# Designing a minibinder against a Streptomyces DUF6924 protein

The target is a DUF6924 domain-containing protein from Streptomyces.

Target sequence: MPSPSMLPAIDFTHHDFESEALVVRTDHSDDEAWRAVVDLLNRPDRNGFEVRTHLVDNRAFTGASPDDVLSAAAAEPALEVVFLADAATMTGEHTLLAVSTRSQELEDGDMELARDFRLLPPEVNLVHVNLAIGHMDFWEFAYHASLATDGILRL

Starting binder: MKELSFEELEELANIVLDRFYKRIQKLEELVENDPENKRARKRLAKLRKRYEELKEMWEEIKKEGGDEAVKDFVKFLFLLAAVVD

Predicted structure:
Amino acid sequence: MPSPSMLPAIDFTHHDFESEALVVRTDHSDDEAWRAVVDLLNRPDRNGFEVRTHLVDNRAFTGASPDDVLSAAAAEPALEVVFLADAATMTGEHTLLAVSTRSQELEDGDMELARDFRLLPPEVNLVHVNLAIGHMDFWEFAYHASLATDGILRL
Amino acid sequence: MKELSFEELEELANIVLDRFYKRIQKLEELVENDPENKRARKRLAKLRKRYEELKEMWEEIKKEGGDEAVKDFVKFLFLLAAVVD
């Protein structure tokens, strides 16, 4: 029964934080599904530009909670979001969980703001860059996702 | 890969820069109405810095744009333009 997180720190040495989304695999039960997810993440964007993603595929992260992953990524304070490829990612539309790195900065009046939302793999890069550049705020994407019956952001 | 004429690139850049400006204005109003909102203040500072950086990138592209610099700039412009404001 592990009390503290013993996850390895994520290595950001070669990470281009403005252009590369961080995707952490937390479900390792289905390698074929994972390969399908990676293929979707690596497809050129809707305008034909290459997409690069920082993928953390380490069994040490199996079952890690969003807060555990945020702690492992704390070395890069520039990140606005982390994407989890969890159990739900391995089926259906392969949705990932986007988790705000700024949830700890919420004030008491902000306690009701969404800390996460699910999205389709092609939207990962778009969400990441817009948050990293500062064009959008996390809550704006979370709100848009909440307008869908299933809570999944489709842009 | 999309190839844009200079006029098309200029139009896209102006659209994106205008969206940044408008978002800065909205956030300035929020900070004015709630001056003790530390999160909003940090956000505004970040937006202002990025806006100036984007303007500088665009000016540099107009002056000395190489193929790779233009390509990277267009990629960012399209990513930012894809979000409905």
């Amino acid at each position: 029964m592990p009390s503290p997180s013993m996850l390895p720190a994520i290595d950001f040495t070669h990470h281009d934080f403005e252009s590369e989304a961080l995707v952490v695999r937390t479900d390792h039960s289905d390698d074929e599904a994972w390969r399908a997810v990676v293929d979707l993440l690596n497809r050129p964007d809707r305008n034909g530009f290459e997409v690069r993603t920082h993928l953390v595929d380490n069994r040490a992260f199996t079952g890690a909670s969003p807060d555990d992953v945020l702690s492992a990524a704390a070395a890069e304070p520039a990140l606005e979001v982390v994407f989890l490829a969890d159990a739900a990612t391995m089926t259906g539309e392969h949705t990932l969980l986007a988790v705000s790195t700024r949830s700890q900065e919420l004030e008491d009046g902000d306690m009701e703001l969404a800390r996460d939302f699910r999205l389709l793999p092609p939207e990962v890069n778009l969400v990441h860059v817009n948050l990293a550049i500062g064009h959008m705020d996390f809550w704006e994407f979370a709100y848009h996702a909440s307008l869908a019956t299933d809570g999944i952001l489709r842009l | 890969m999309k190839e844009l004429s200079f006029e098309e690139l200029e139009e896209l850049a102006n659209i994106v820069l205008d969206r940044f400006y408008k978002r800065i204005q909205k956030l300035e109003e929020l900070v004015e109405n709630d001056p003790e909102n530390k999160r909003a203040r940090k956000r505004l500072a970040k937006l202002r810095k990025r806006y100036e950086e984007l303007k500088e990138m665009w000016e540099e592209i107009k002056k000395e744009g190489g193929d790779e610099a233009v390509k990277d700039f267009v990629k960012f412009l399209f990513l930012l333009a894809a979000v409905v404001d």

Every structure and every effect on binding described here is a computed prediction, not a measurement.

Step 1. R39->L + R50->K is predicted to be tolerated, with no gain, so the starting design remains the incumbent. Both positions lie in the binder's helix 2. Lysine keeps the positive charge at 50, the salt bridge to target E18 and the contact with target I133. L39 rests against target L106, as the arginine does, and also reaches E105. Similar contacts probably explain the similar rank.

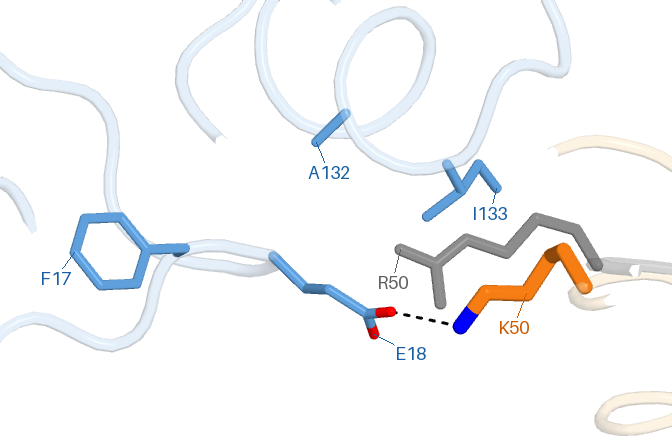
R50->K, with the old side chain in gray, the new one in orange and target F17, E18, A132 and I133 in blue. Dashes in these pictures mark polar contacts in a single prediction; the discussion ignores those that don't recur across predictions.

Step 2. M1->W + R43->N + L47->Q ranks far lower. In the incumbent, M1 touches target F49, while R43 in helix 2 hydrogen-bonds to the target backbone at G134 and M136. Binder L47 only grazes target G134 and H135. The variant cannot be placed reliably, so its contacts are unknown. Asparagine may be too short to replace R43, but no mutation is isolated here.

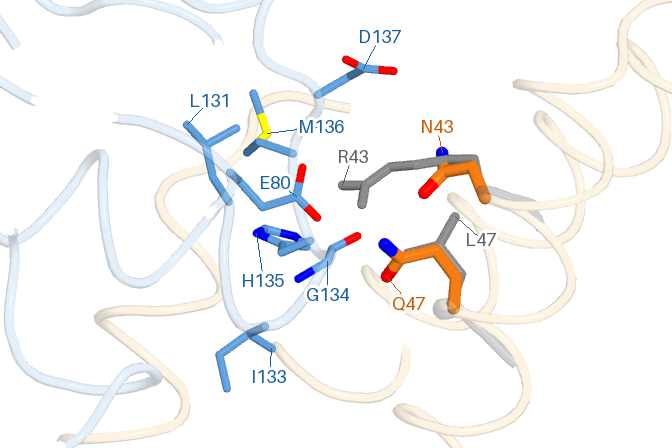
R43->N + L47->Q, laid onto the incumbent's pose near target G134, H135, M136 and D137.

Step 3. The calculation strongly disfavors L47->Y + F78->L and finds no dependable binding arrangement. Leucine removes a helix 3 ring that lies against target N47, while tyrosine adds bulk beside target G134 and H135. Lost packing, crowding or both could be responsible.

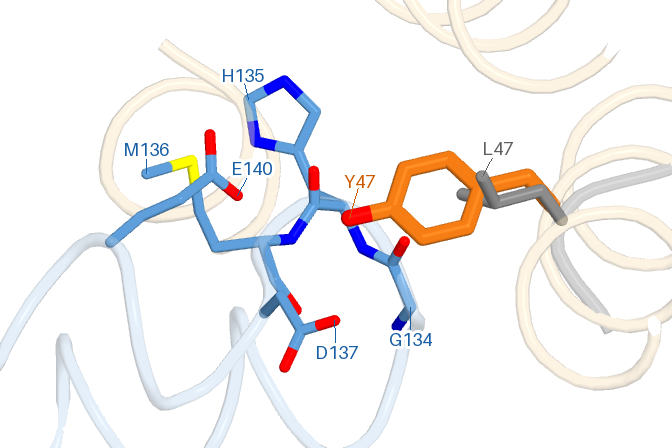
L47->Y, superimposed on the incumbent's pose beside target G134, H135 and M136.

Step 4. K46->R + K75->E + V83->I is predicted to be severely damaging. In the incumbent, K46 pairs with target E80, and K75 lies on target F49 and hydrogen-bonds to the backbone of E50. V83, in the binder's terminal loop, nestles among target L126, N130, M136 and F141. The variant's placement is uncertain, and the charge reversal cannot be separated from the two enlargements.

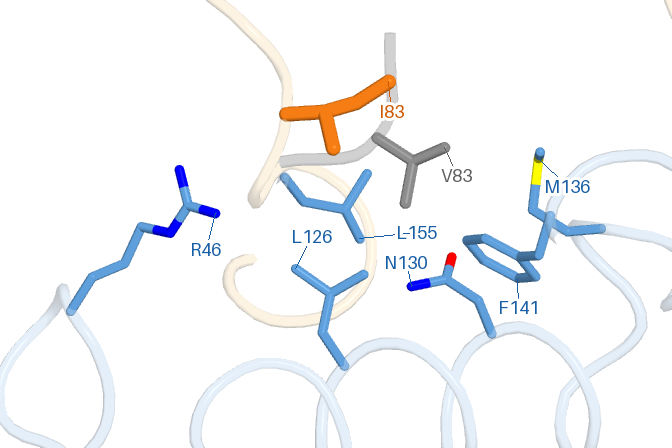
V83->I, laid onto the incumbent's pose among target L126, N130, M136 and F141.

Step 5. R50->N ranks higher and becomes the incumbent. Binder position 50 gives up its salt bridge to target E18, but stays against target I133 and now hydrogen-bonds to its backbone. Binder R43 also trades a bond to the target's M136 backbone for a salt bridge with E140. Since lysine brings no gain in step 1, a short amide may suit this spot better than a long, charged chain.

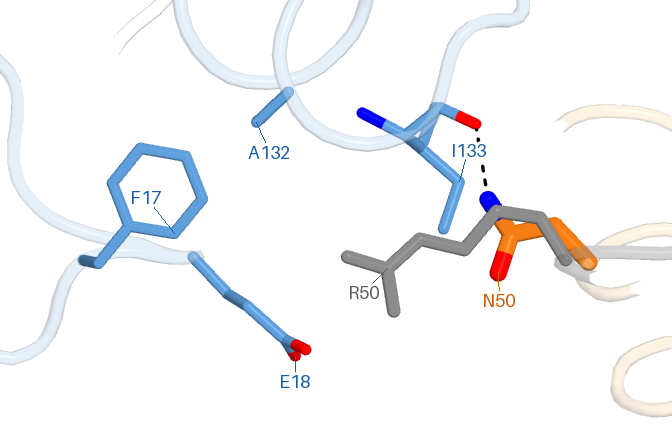
R50->N with target F17, E18, A132 and I133.

Step 6. K2->T + K46->V is strongly disfavored, leaving no trustworthy model of the complex. The incumbent's K2 meets target N47 through packing and a backbone-to-backbone hydrogen bond, while its K46 pairs with target E80 and leans on I133. Valine cannot form that salt bridge and is less comfortable in a helix, though threonine may share the blame.

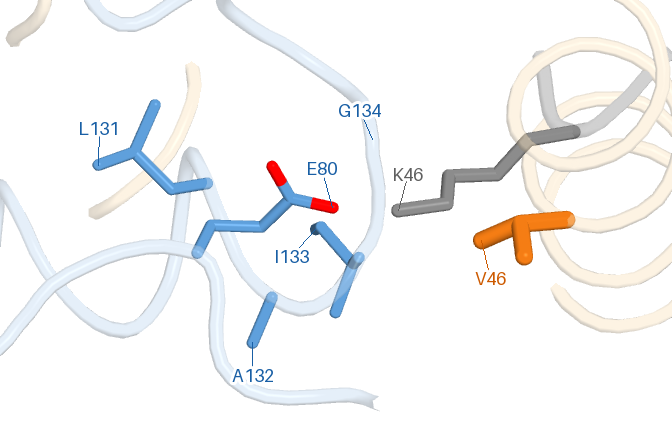
K46->V near target E80, A132 and I133.

Step 7. With K71->V + L80->Y, the design ranks far lower. In the incumbent's helix 3, K71 only brushes target F49, whereas L80 sits against target I133 and H135. A bulky tyrosine may not fit there, but the variant's position is too uncertain to confirm this.

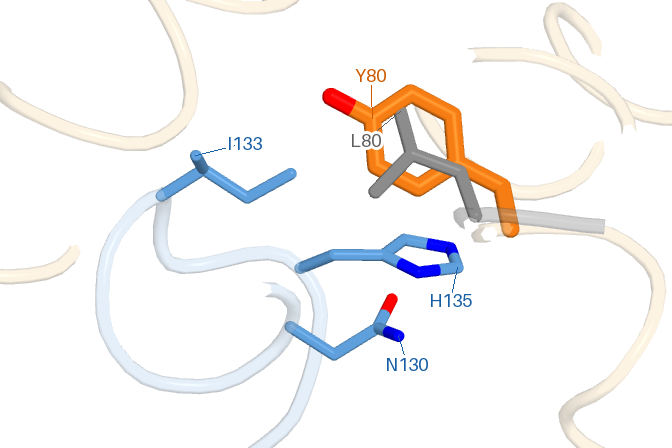
L80->Y beside target N130, I133 and H135.

Step 8. R39->Y + K46->R + A82->P is predicted to be damaging. Binder position 39 exchanges salt bridges with target E112 and D137 for contact with R102 and a hydrogen bond to D137. Binder R46 still pairs with target E80. P82 loses alanine's contact with target L126, and binder K2 loses its backbone bond to target N47. Proline may distort the end of helix 3, though its effect is not isolated.

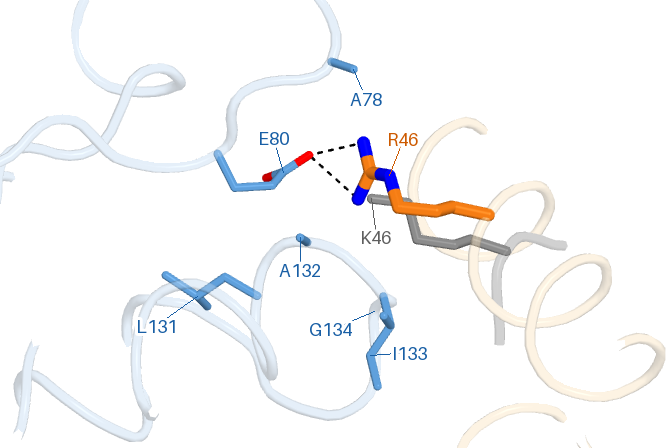
K46->R with target E80, L131, A132 and I133.

Step 9. R39->Y + F76->I + F78->Y is favored by the calculation, and all three mutations pass into the incumbent. Y39 lies against target R102, D137 and W139 and hydrogen-bonds to D137. Y78 keeps the contact with target N47 and adds F49. These gains apparently outweigh the loss of binder F76's contacts with target V129 and I133, and of binder K2's backbone bond. No single mutation can take the credit, but Y39 now looks an unlikely cause of the drop in step 8.

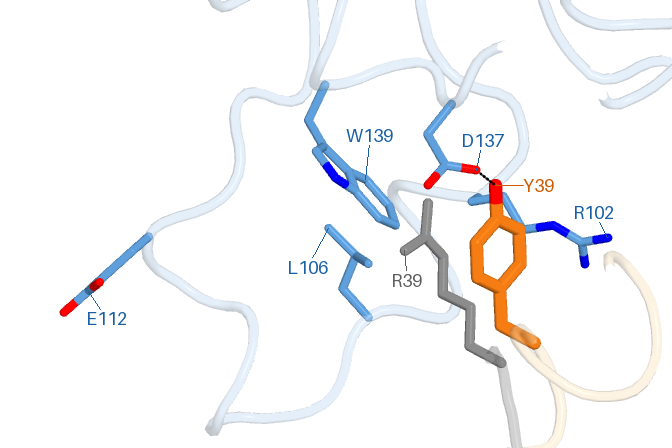
R39->Y among target R102, E112, D137 and W139.

Step 10. K75->Q leaves the rank about the same and is not kept. Glutamine still lies along target F49 but loses the hydrogen bond to the target's E50 backbone. Neither that bond nor the positive charge appears essential.

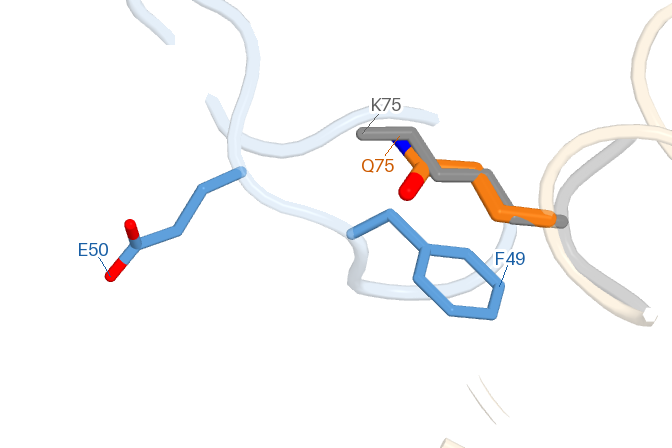
K75->Q beside target F49 and E50.

Step 11. R43->D ranks lower. The incumbent's arginine hydrogen-bonds to the target backbone at G134 and H135 and forms salt bridges with D137 and E140. Aspartate loses these and sits near the like-charged target E80, while binder Y39 lets go of target D137. New salt bridges, from D43 to target R102 and from binder R23 to target D137, do not compensate. This acidic patch seems to prefer a long, positive hydrogen-bond donor.

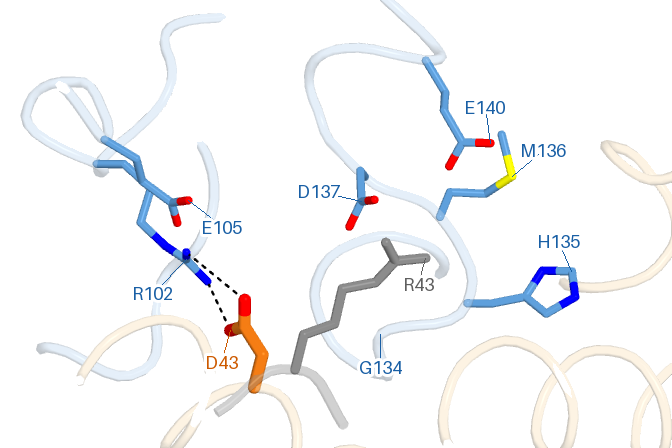
R43->D with target R102, G134, H135, D137 and E140.

Step 12. Y39->M + L80->I is predicted to be tolerated, and the incumbent stands. Methionine makes no lasting target contact, and binder V83 loses touch with target N130. I80 keeps leucine's contact with target H135 and adds I133. Either the changes offset each other, or Y39's contacts matter less than they appear to.

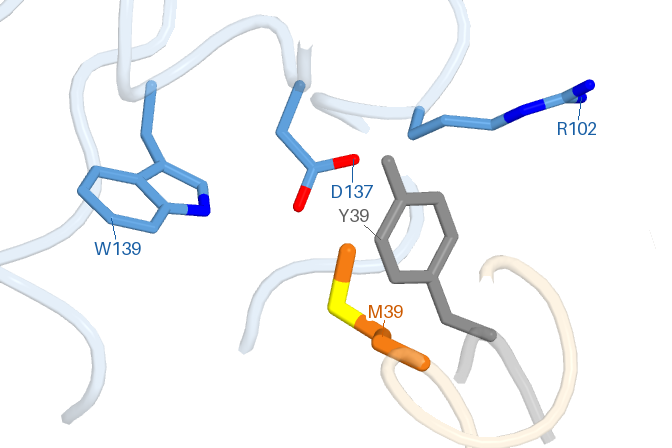
Y39->M near target R102, D137 and W139.

Step 13. K46->R, this time alone, ranks far lower. The salt bridge to target E80 survives, but the contact with target I133 goes and a hydrogen bond moves from the target's A132 backbone to L131. Binder R43 loses its bond to target H135 and binder Y39 leaves target R102, although binder L80 gains target I133. The larger side chain may displace helix 2, which could also contribute to steps 4 and 8. Preserving charge does not guarantee preserving fit.

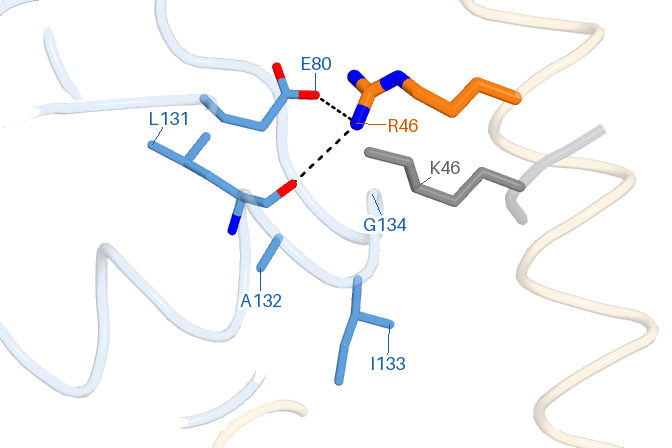
K46->R beside target E80, L131, A132 and I133.

Step 14. The calculation heavily disfavors R43->F + K71->N. N71 retains the contact with target F49, and F43 still touches target D137 but cannot make arginine's hydrogen bonds or salt bridges. Binder Y39 and K46 also lose contacts, and new packing around target I133 and G134 does not rescue the design. Given step 11, losing R43 is the likelier cause.

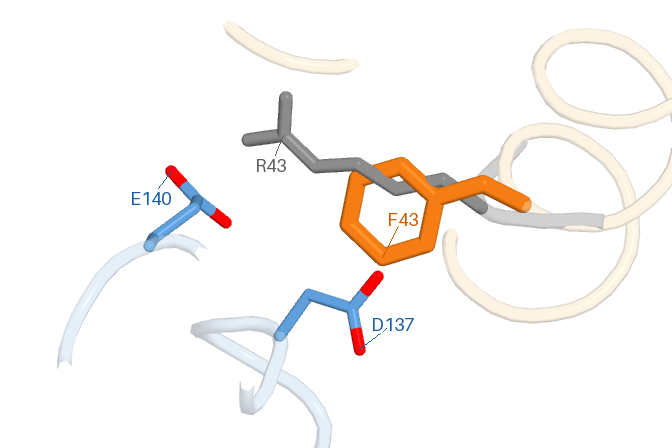
R43->F near target D137 and E140, with the old binder laid onto the new pose.

Step 15. L30->K + K42->R is predicted to be advantageous, and both mutations join the incumbent. R42 in helix 2 remains near the like-charged target R102 but adds a salt bridge to target E105, plausibly through its longer reach. Position 30 in the binder's helix 1 has no persistent target contact before or after, so contacts cannot explain any part it plays.

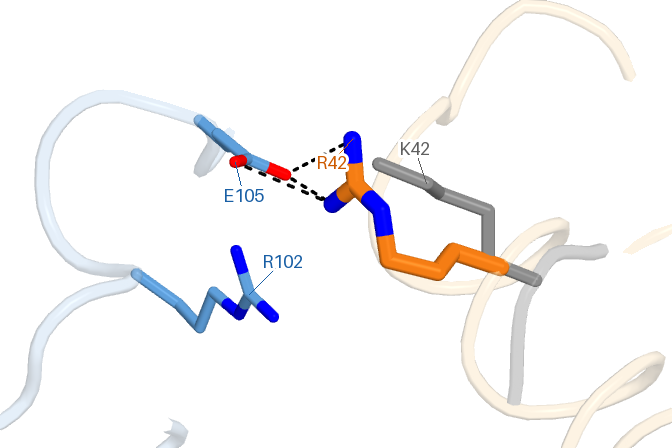
K42->R with target R102 and E105.

Step 16. R42->Y + R43->H + K46->Y ranks far lower, and the binder has no reliable placement. The original side chains form salt bridges with the target: R42 to E105, R43 to D137 and E140, and K46 to E80. Bulky, largely neutral rings probably undo this charge matching.

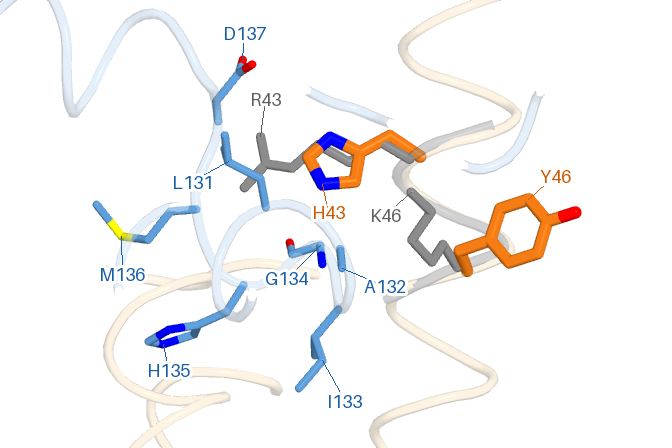
K46->Y + R43->H, laid onto the incumbent's pose along target L131 to D137.

The best design is the incumbent from step 15, carrying L30->K + R39->Y + K42->R + R50->N + F76->I + F78->Y. It ranks far higher than the start, and its interface is predicted with confidence.

Final binder: MKELSFEELEELANIVLDRFYKRIQKLEEKVENDPENKYARRRLAKLRKNYEELKEMWEEIKKEGGDEAVKDFVKILYLLAAVVD

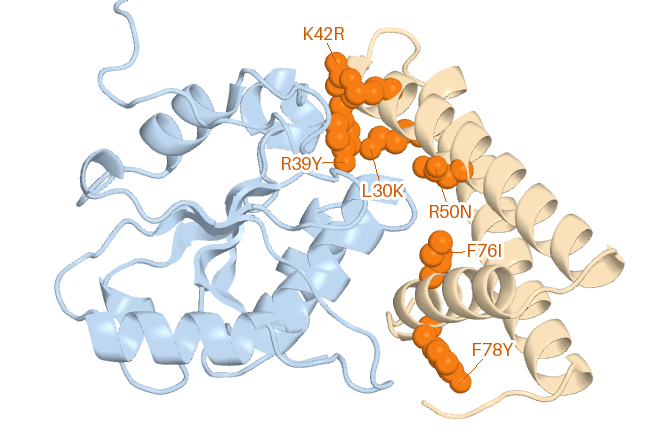
The whole final complex, with the target in pale blue, the binder in pale orange and side chains that differ from the start as orange spheres.

The predictions favor a binder whose helix 2 meets the target's acidic residues and exposed backbone with well-fitted polar side chains. Single mutations give the clearest evidence: arginine at 43 for target G134, H135, D137 and E140, lysine at 46 for target E80, and asparagine at 50 for the backbone of target I133. Arginine at 42, facing target E105, and tyrosine at 39, facing target D137, are favored only as parts of combinations.

The rest of the modelled interface relies mostly on packing. Binder M1, K71, V74, K75 and Y78 gather around target F49, with glutamine tolerated at 75. Nonpolar binder L79, A82 and V83 cover target L126, while binder F20, R23 and L80 meet target H135. Of these, F20, R23, V74 and L79 are never varied, so their value is inferred from contacts alone.

The predictions argue against an acidic residue at binder position 43, and against even the conservative arginine at 46. More tentatively, because these changes come only in combinations, they disfavor neutral residues at 43 or 46, replacing L47, glutamate at 75, tyrosine at 80 and proline at 82.